Scientist: The target is an RNA-binding S4 domain-containing protein from Candidatus Cloacimonadota, possibly just one domain of it: MRLDLFLKKIRIVKTRAKSKTLCKRELVSLNDVKAKPGKNIKLGDIIRIDFGKRILVIEVTEIPPGNVLKPEASSYYNVIKDESVNII

The starting nanobody, numbered sequentially along the chain, is: QVQLQESGGGLVQPGGSLRLSCAASGTSVKYNAMGWYRQAPGKERELVASIGISGTIKYAESVEGRFTISRDNVKNTLYLQMNSLKPEDTAMYYCRDWTTESWGQGTQVTVSS

Computed backbone of the complex, before any changes:
């Protein structure tokens, strides 16, 4: 599964277009390497997303076979770090 | 302050073994997502082995079956046992803690006849 689609399916980002934009701006890393939106996700991968005011680091625990229901989205990853940054 | 200190690198012949250690302070290896990276000259840094916060272990395909990641929660130390070493394993090896976003300084592994 592509990285950009995965982030949308697990509801980390609202749209695939936003996912692609974050990747192209080098705000997404896969195993500490800046990741292209088309990179394939594997189990155990570490994804770091810089939302500017929020840093999210997750571990991939399951790759969705299809559409993901909103209440089940968090079952596909573990949160390693979720840090809010207050910019004055 | 979080610090990660690698040790156990050195010069070894092909087919040999080394055990790398990463002693942690200011954090706990038991509860953190941690791993080992390596970087050979002129190459990008690559993930070699990882242990997730749930204890899930993953290896790079190039080292699977030869390397073993482990941790000692009493000594607060992460290990990489490297067996059947090849010249291609020659690199600087780094300890990574994703939970604290910390890196070690690295330990050199050189595999040559």
């Amino acid at each position: 599964m592509r990285l950009d689609l995965f982030l949308k399916k697990i509801r980390i980002v609202k749209t695939r277009a936003k996912s692609k934009t974050l990747c192209k701006r080098e705000l997404v890393s896969l195993n500490d390497v800046k990741a292209k939106p088309g990179k394939n996700i594997k189990l155990g991968d570490i994804i770091r997303i810089d939302f500017g005011k929020r840093i999210l680091v997750i571990e991939v625990t399951e790759i969705p076979p299809g559409n993901v229901l909103k209440p089940e989205a968090s079952s596909y990853y573990n949160v390693i770090k979720d840090e809010s940054v207050n910019i004055i | 302050q979080v610090q990660l200190q690698e040790s156990g690198g050195g010069l070894v012949q092909p087919g040999g073994s080394l055990r790398l250690s990463c002693a942690a302070s200011g954090t706990s290896v038991k509860y953190n997502a941690m791993g080992w990276y390596r970087q050979a000259p002129g190459k990008e840094r690559e993930l070699v082995a990882s242990i997730g916060i749930s204890g899930t272990i993953k290896y790079a395909e190039s080292v699977e079956g030869r390397f073993t990641i482990s941790r000692d929660n009493v000594k607060n130390t992460l290990y990489l046992q490297m067996n059947s070493l090849k010249p291609e394993d020659t690199a600087m090896y780094y300890c990574r803690d994703w939970t604290t976003e910390s890196w070690g300084q690295g330990t050199q592994v050189t595999v040559s006849s």

Colleague: All structures and binding changes here come from computer prediction rather than lab measurement.

Scientist: What does S28T/W98M do to the nanobody?

Colleague: It makes a much poorer predicted binder, with no reliable placement on the target. S28 in CDR1 has no lasting contact, whereas W98 in CDR3 hydrogen-bonds to the target's D32 and rests against its I46. Losing that ring is the likelier cause, though this round cannot separate the edits.

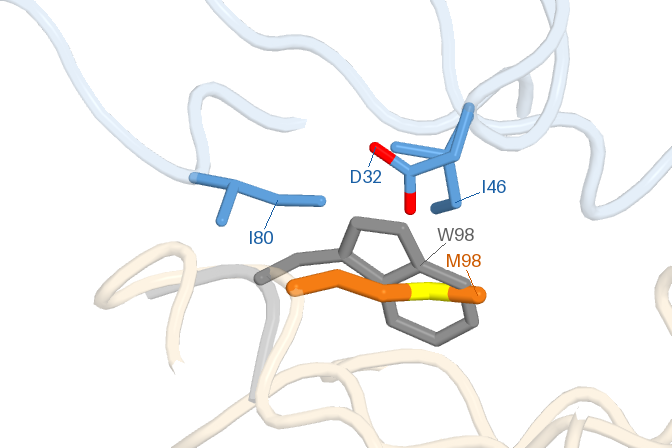
W98M is shown near the target's D32, I46 and I80, with the old side chain gray, the new one orange and target residues blue. In every panel, a dashed line is a polar contact in that particular model; only those that persist from model to model count as bonds in the text.

Scientist: And S54I/K58W, both in CDR2?

Colleague: That is a large predicted loss, and the binding mode becomes uncertain. S54 only brushes the target's E59 and N78, while K58 lies against its L43 and G44. Both replacements are bulkier and more hydrophobic, and either might fit badly here.

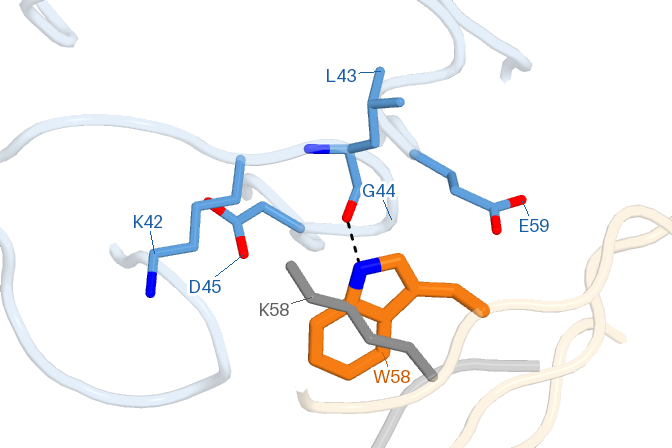
K58W is shown with the target's L43, G44 and D45.

Scientist: How does I53Y fare, also in CDR2?

Colleague: It is far inferior by the score. I53 sits against the target's N78, and with tyrosine no convincing complex forms. The long, rigid ring may need more room than this spot offers.

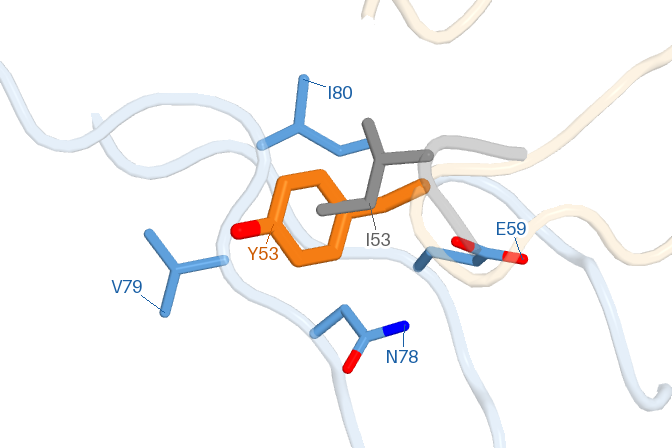
I53Y, laid onto the earlier pose, is shown with the target's E59, N78 and I80.

Scientist: What about W98D?

Colleague: It is expected to reduce affinity sharply, leaving no dependable pose. Aspartate removes the ring covering the target's I46 and would bring a negative charge near its D32, both plausible penalties.

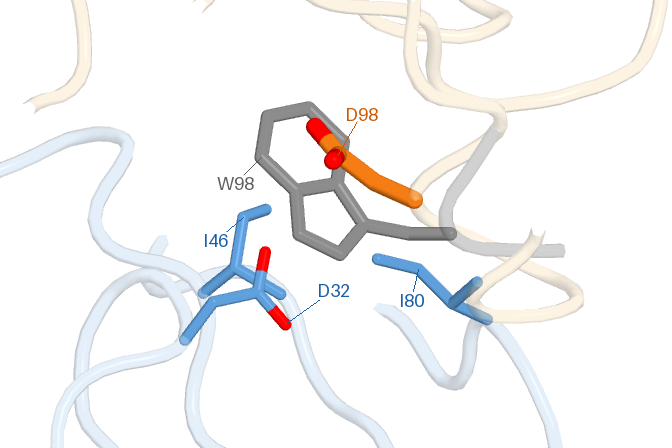
W98D, laid onto the earlier pose, is shown with the target's D32, I46 and I80.

Scientist: What happens with A33Y in CDR1?

Colleague: The predicted loss is large, and the nanobody finds no clear position. A33's methyl group nestles against the target's I80. A contact that close probably leaves little space for tyrosine.

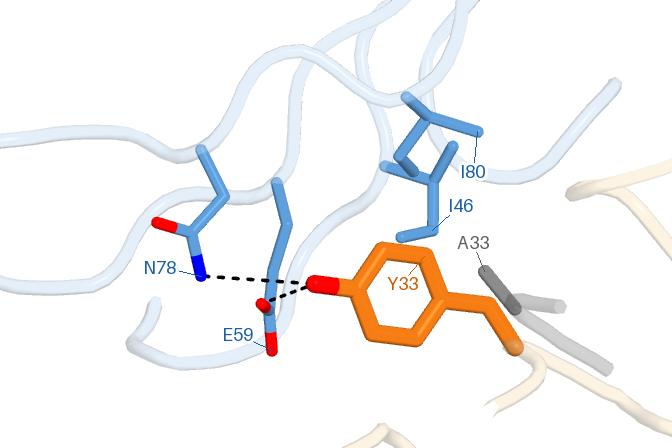
A33Y is shown with the target's I46, E59, N78 and I80.

Scientist: And the CDR3 pair W98S/E101D?

Colleague: That variant is a far poorer predicted binder, without a trustworthy pose. Serine gives up the ring beside the target's I46. E101 forms salt bridges with the target's R48 and K81, and aspartate keeps the charge but has less reach. Either edit could be responsible.

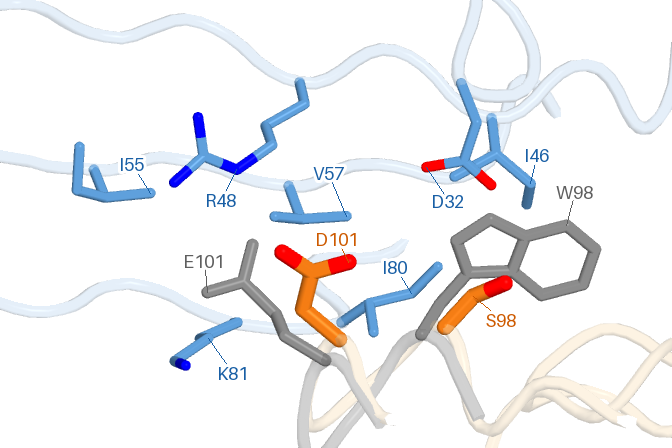
W98S/E101D, laid onto the earlier pose, is shown with the target's D32, I46, R48 and K81.

Scientist: How does Y31N/W98Y compare?

Colleague: It is a better predicted binder and becomes the working design. Y98 still lies against the target's I46, though the hydrogen bond to D32 is gone, and the nanobody's E101 now also presses against the target's R48. Position 31 in CDR1 makes no lasting contact before or after. Neither edit can take sole credit, but an aromatic ring at 98 seems to matter more than that hydrogen bond.

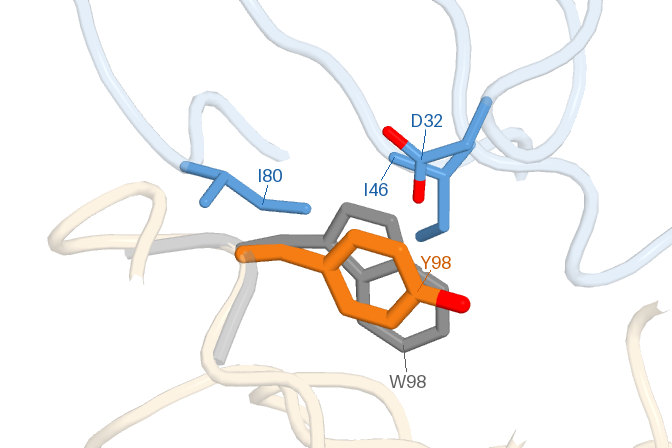
W98Y is shown with the target's D32, I46 and I80.

Scientist: From that design, what does I53P do?

Colleague: It is expected to reduce affinity greatly. In the working design, I53 touches the target's N78 and I80, and its backbone hydrogen-bonds to E59. Proline merely grazes E59. It has no backbone NH and restricts the loop's shape, which may explain the lost contacts.

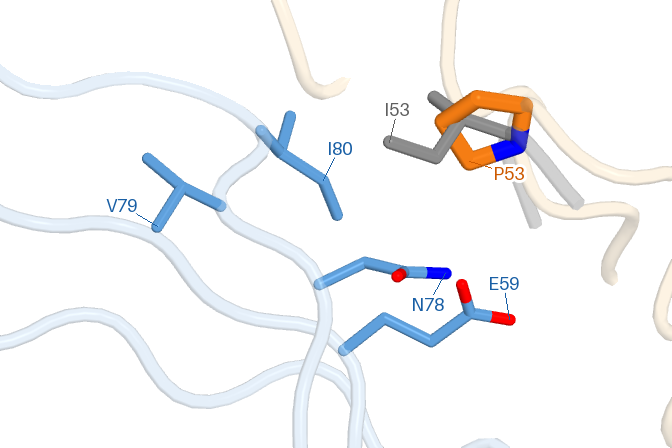
I53P is shown with the target's E59, N78 and I80.

Scientist: And T56L, further along CDR2?

Colleague: This is a predicted gain, so it joins the working design. T56 hardly reaches the target's G44 and E59, while leucine settles against L43 and G44. The nanobody's S54 also gains a backbone hydrogen bond to E59. The longer nonpolar side chain probably suits the neighboring leucine and the surface that glycine leaves open.

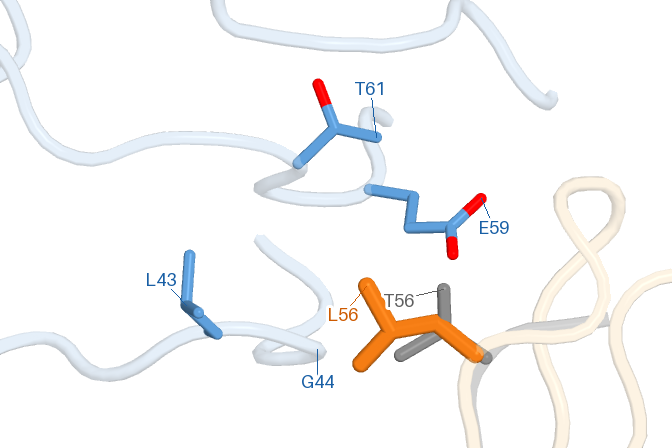
T56L is shown with the target's L43, G44 and E59.

Scientist: What comes of S54K?

Colleague: It is far inferior by the score, and the pose is no longer well defined. S54 hydrogen-bonds to the target's E59 through both backbone and side chain. Lysine complements glutamate in charge, but is probably too long to reproduce serine's close fit.

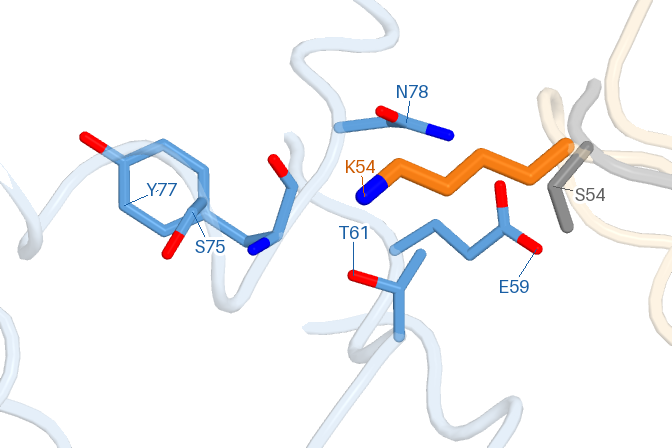
S54K, laid onto the earlier pose, is shown with the target's E59, T61 and N78.

Scientist: And S28T/S54K together?

Colleague: The pair gives a large predicted loss, with no reliable pose. S28 has no lasting target contact, and S54K alone is enough for such a drop, presumably by disturbing the hydrogen bonds to the target's E59.

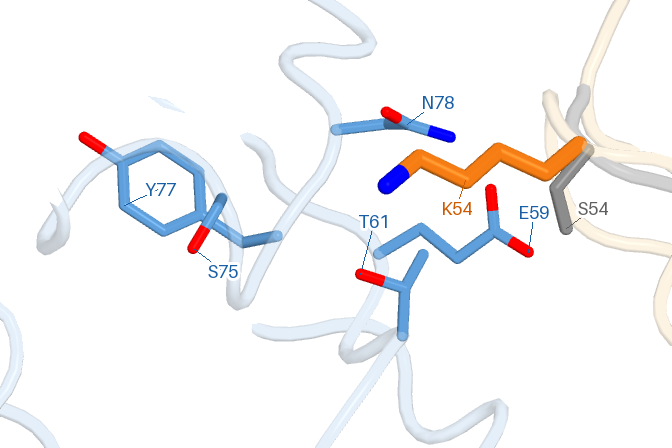
S54K, laid onto the earlier pose, appears beside the target's E59, S75 and Y77.

Scientist: What about V29I in CDR1?

Colleague: Predicted binding is essentially unchanged, so the working design stays. Neither valine nor isoleucine holds a contact with the target, leaving the extra carbon little to contribute.

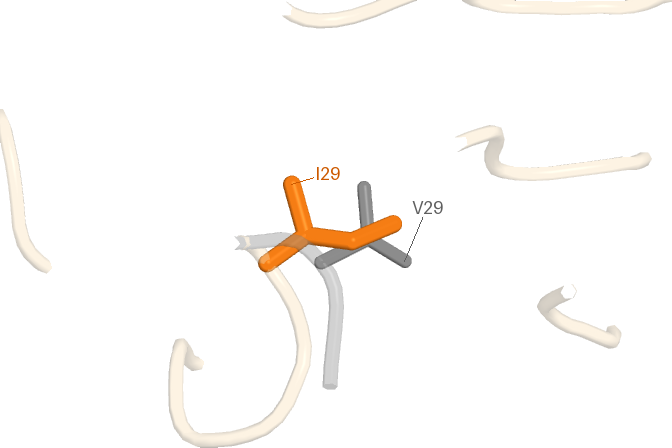
V29I is shown, with no target residue close enough to draw.

Scientist: How does L56H do?

Colleague: It is a poorer predicted binder. Where leucine fits against the target's L43 and G44, histidine only skims them and E59. The nanobody's I53 also loses contact with the target's N78. A flat, polar ring seems less suited to this patch.

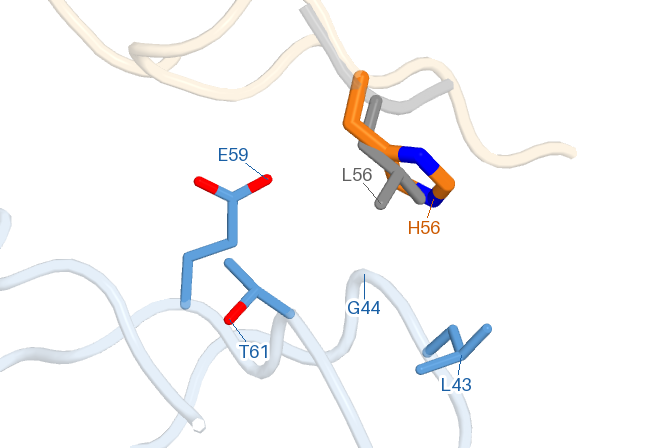
L56H is shown with the target's L43, G44 and E59.

Scientist: And S28T/V29I?

Colleague: It is about level by the score and is not kept. Neither position engages the target before or after. S28T's apparent harmlessness here also points toward W98M as the trouble in the first round.

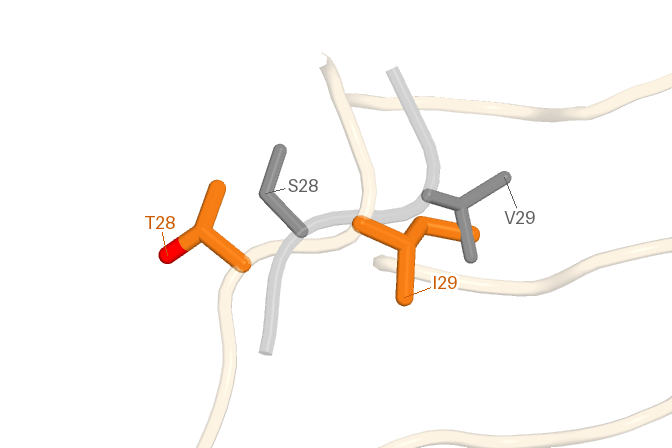
S28T/V29I is shown, with no target residue near enough to include.

Scientist: What does V29I/S54K give?

Colleague: A much poorer predicted binder, whose placement is uncertain. V29I alone is neutral and away from the target, so the loss most likely comes from replacing the serine that bonds to the target's E59.

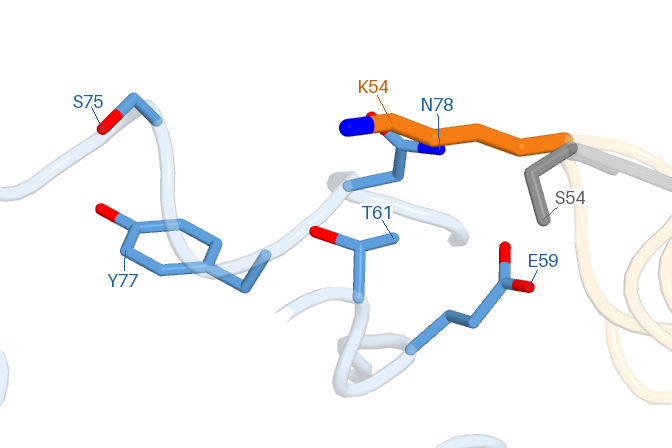
S54K, laid onto the earlier pose, is drawn with the target's E59, Y77 and N78.

Scientist: And L56P?

Colleague: The predicted loss is large. Proline gives up leucine's contacts with the target's L43 and G44 and only brushes E59, while the nanobody's S54 loses its backbone hydrogen bond to E59. Proline probably both lacks the reach and distorts the loop.

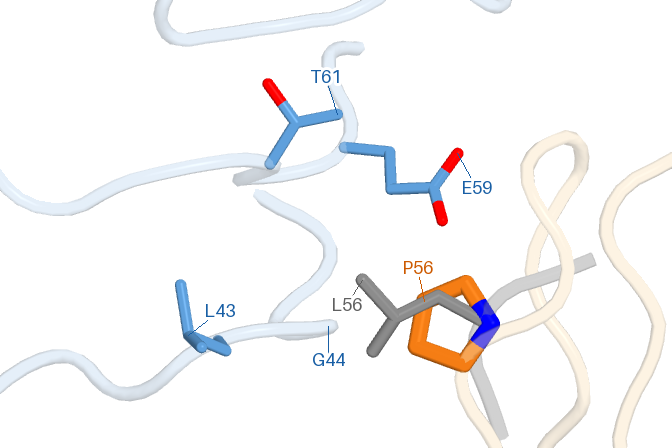
L56P is shown with the target's L43, G44 and E59.

Scientist: What about R96Y/E101V in CDR3?

Colleague: It is expected to reduce affinity severely, and no credible pose remains. R96 forms a salt bridge with the target's D32, and E101 pairs with its R48 and K81. Neutral replacements cannot make those charge pairs, though each edit's share is unclear.

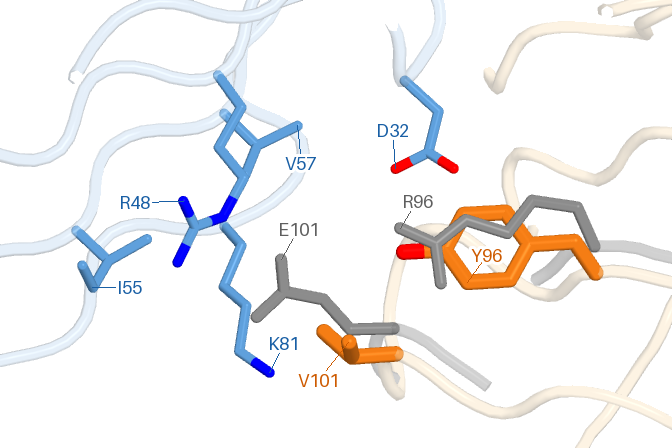
R96Y/E101V is shown with the target's D32, R48 and K81.

Scientist: And R96L by itself?

Colleague: It is far inferior by the score. The salt bridge to the target's D32 disappears, and leucine makes no lasting contact in its place. The nanobody's framework Y37 also loses its hydrogen bond to D32, and L56 leaves the target's L43. This suggests that the arginine helps position the wider interface.

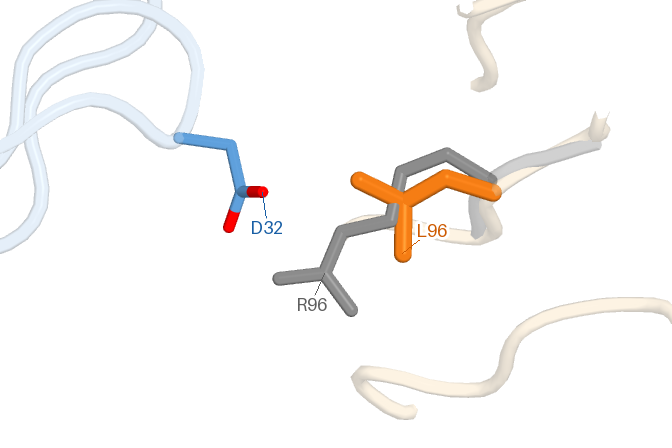
R96L is shown with the target's D32.

Scientist: How does G52L in CDR2 turn out?

Colleague: It is a much poorer predicted binder. Glycine scarcely touches the target's E59, whereas leucine lies against G44, I46 and E59, so the added contacts do not explain the result. Crowding or backbone strain is possible.

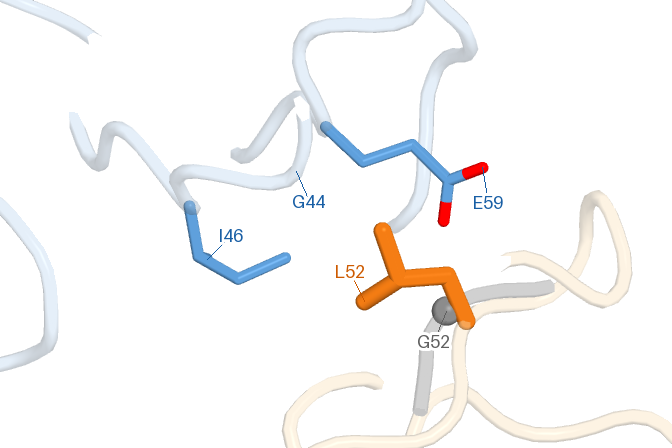
G52L is shown with the target's G44, I46 and E59.

Scientist: Which design is best overall?

Colleague: The one carrying Y31N/T56L/W98Y. It is a far better predicted binder than the start, although its modelled interface is only moderately confident.

Its sequence is: QVQLQESGGGLVQPGGSLRLSCAASGTSVKNNAMGWYRQAPGKERELVASIGISGLIKYAESVEGRFTISRDNVKNTLYLQMNSLKPEDTAMYYCRDYTTESWGQGTQVTVSS

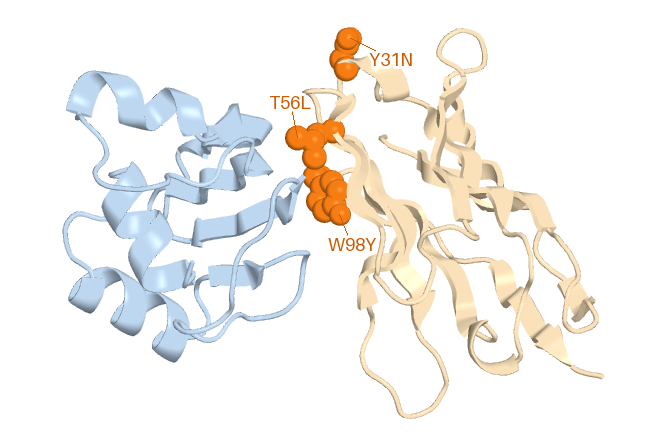
The whole final complex shows the target in pale blue, the nanobody in pale orange and the changed side chains as orange spheres.

Scientist: So what does this target want from a binder?

Colleague: The predictions favor matched charges around well-fitted nonpolar contacts. The nanobody's R96 pairs with the target's D32, and its E101 with R48 and K81, although 101 is never edited alone. K58 forms a salt bridge with the target's D45, and T99's backbone bonds to K81. Framework residues Y37, L47 and W103 cover the target's N31 and D32, but no edit tests them.

For the nonpolar contacts, the predictions favor an aromatic ring at 98 against the target's I46, leucine at 56 against L43 and G44, isoleucine at 53 against N78 and I80, and a small alanine at 33 against I80. Near the target's E59, they favor glycine at 52 and a short, hydrogen-bonding serine at 54.

They disfavor extra bulk at 33 and 52 through 54, proline at 53 or 56, histidine at 56, and losing the ring at 98 or the charge at 96. Conservative edits at 28 and 29, away from the target, offer no predicted benefit.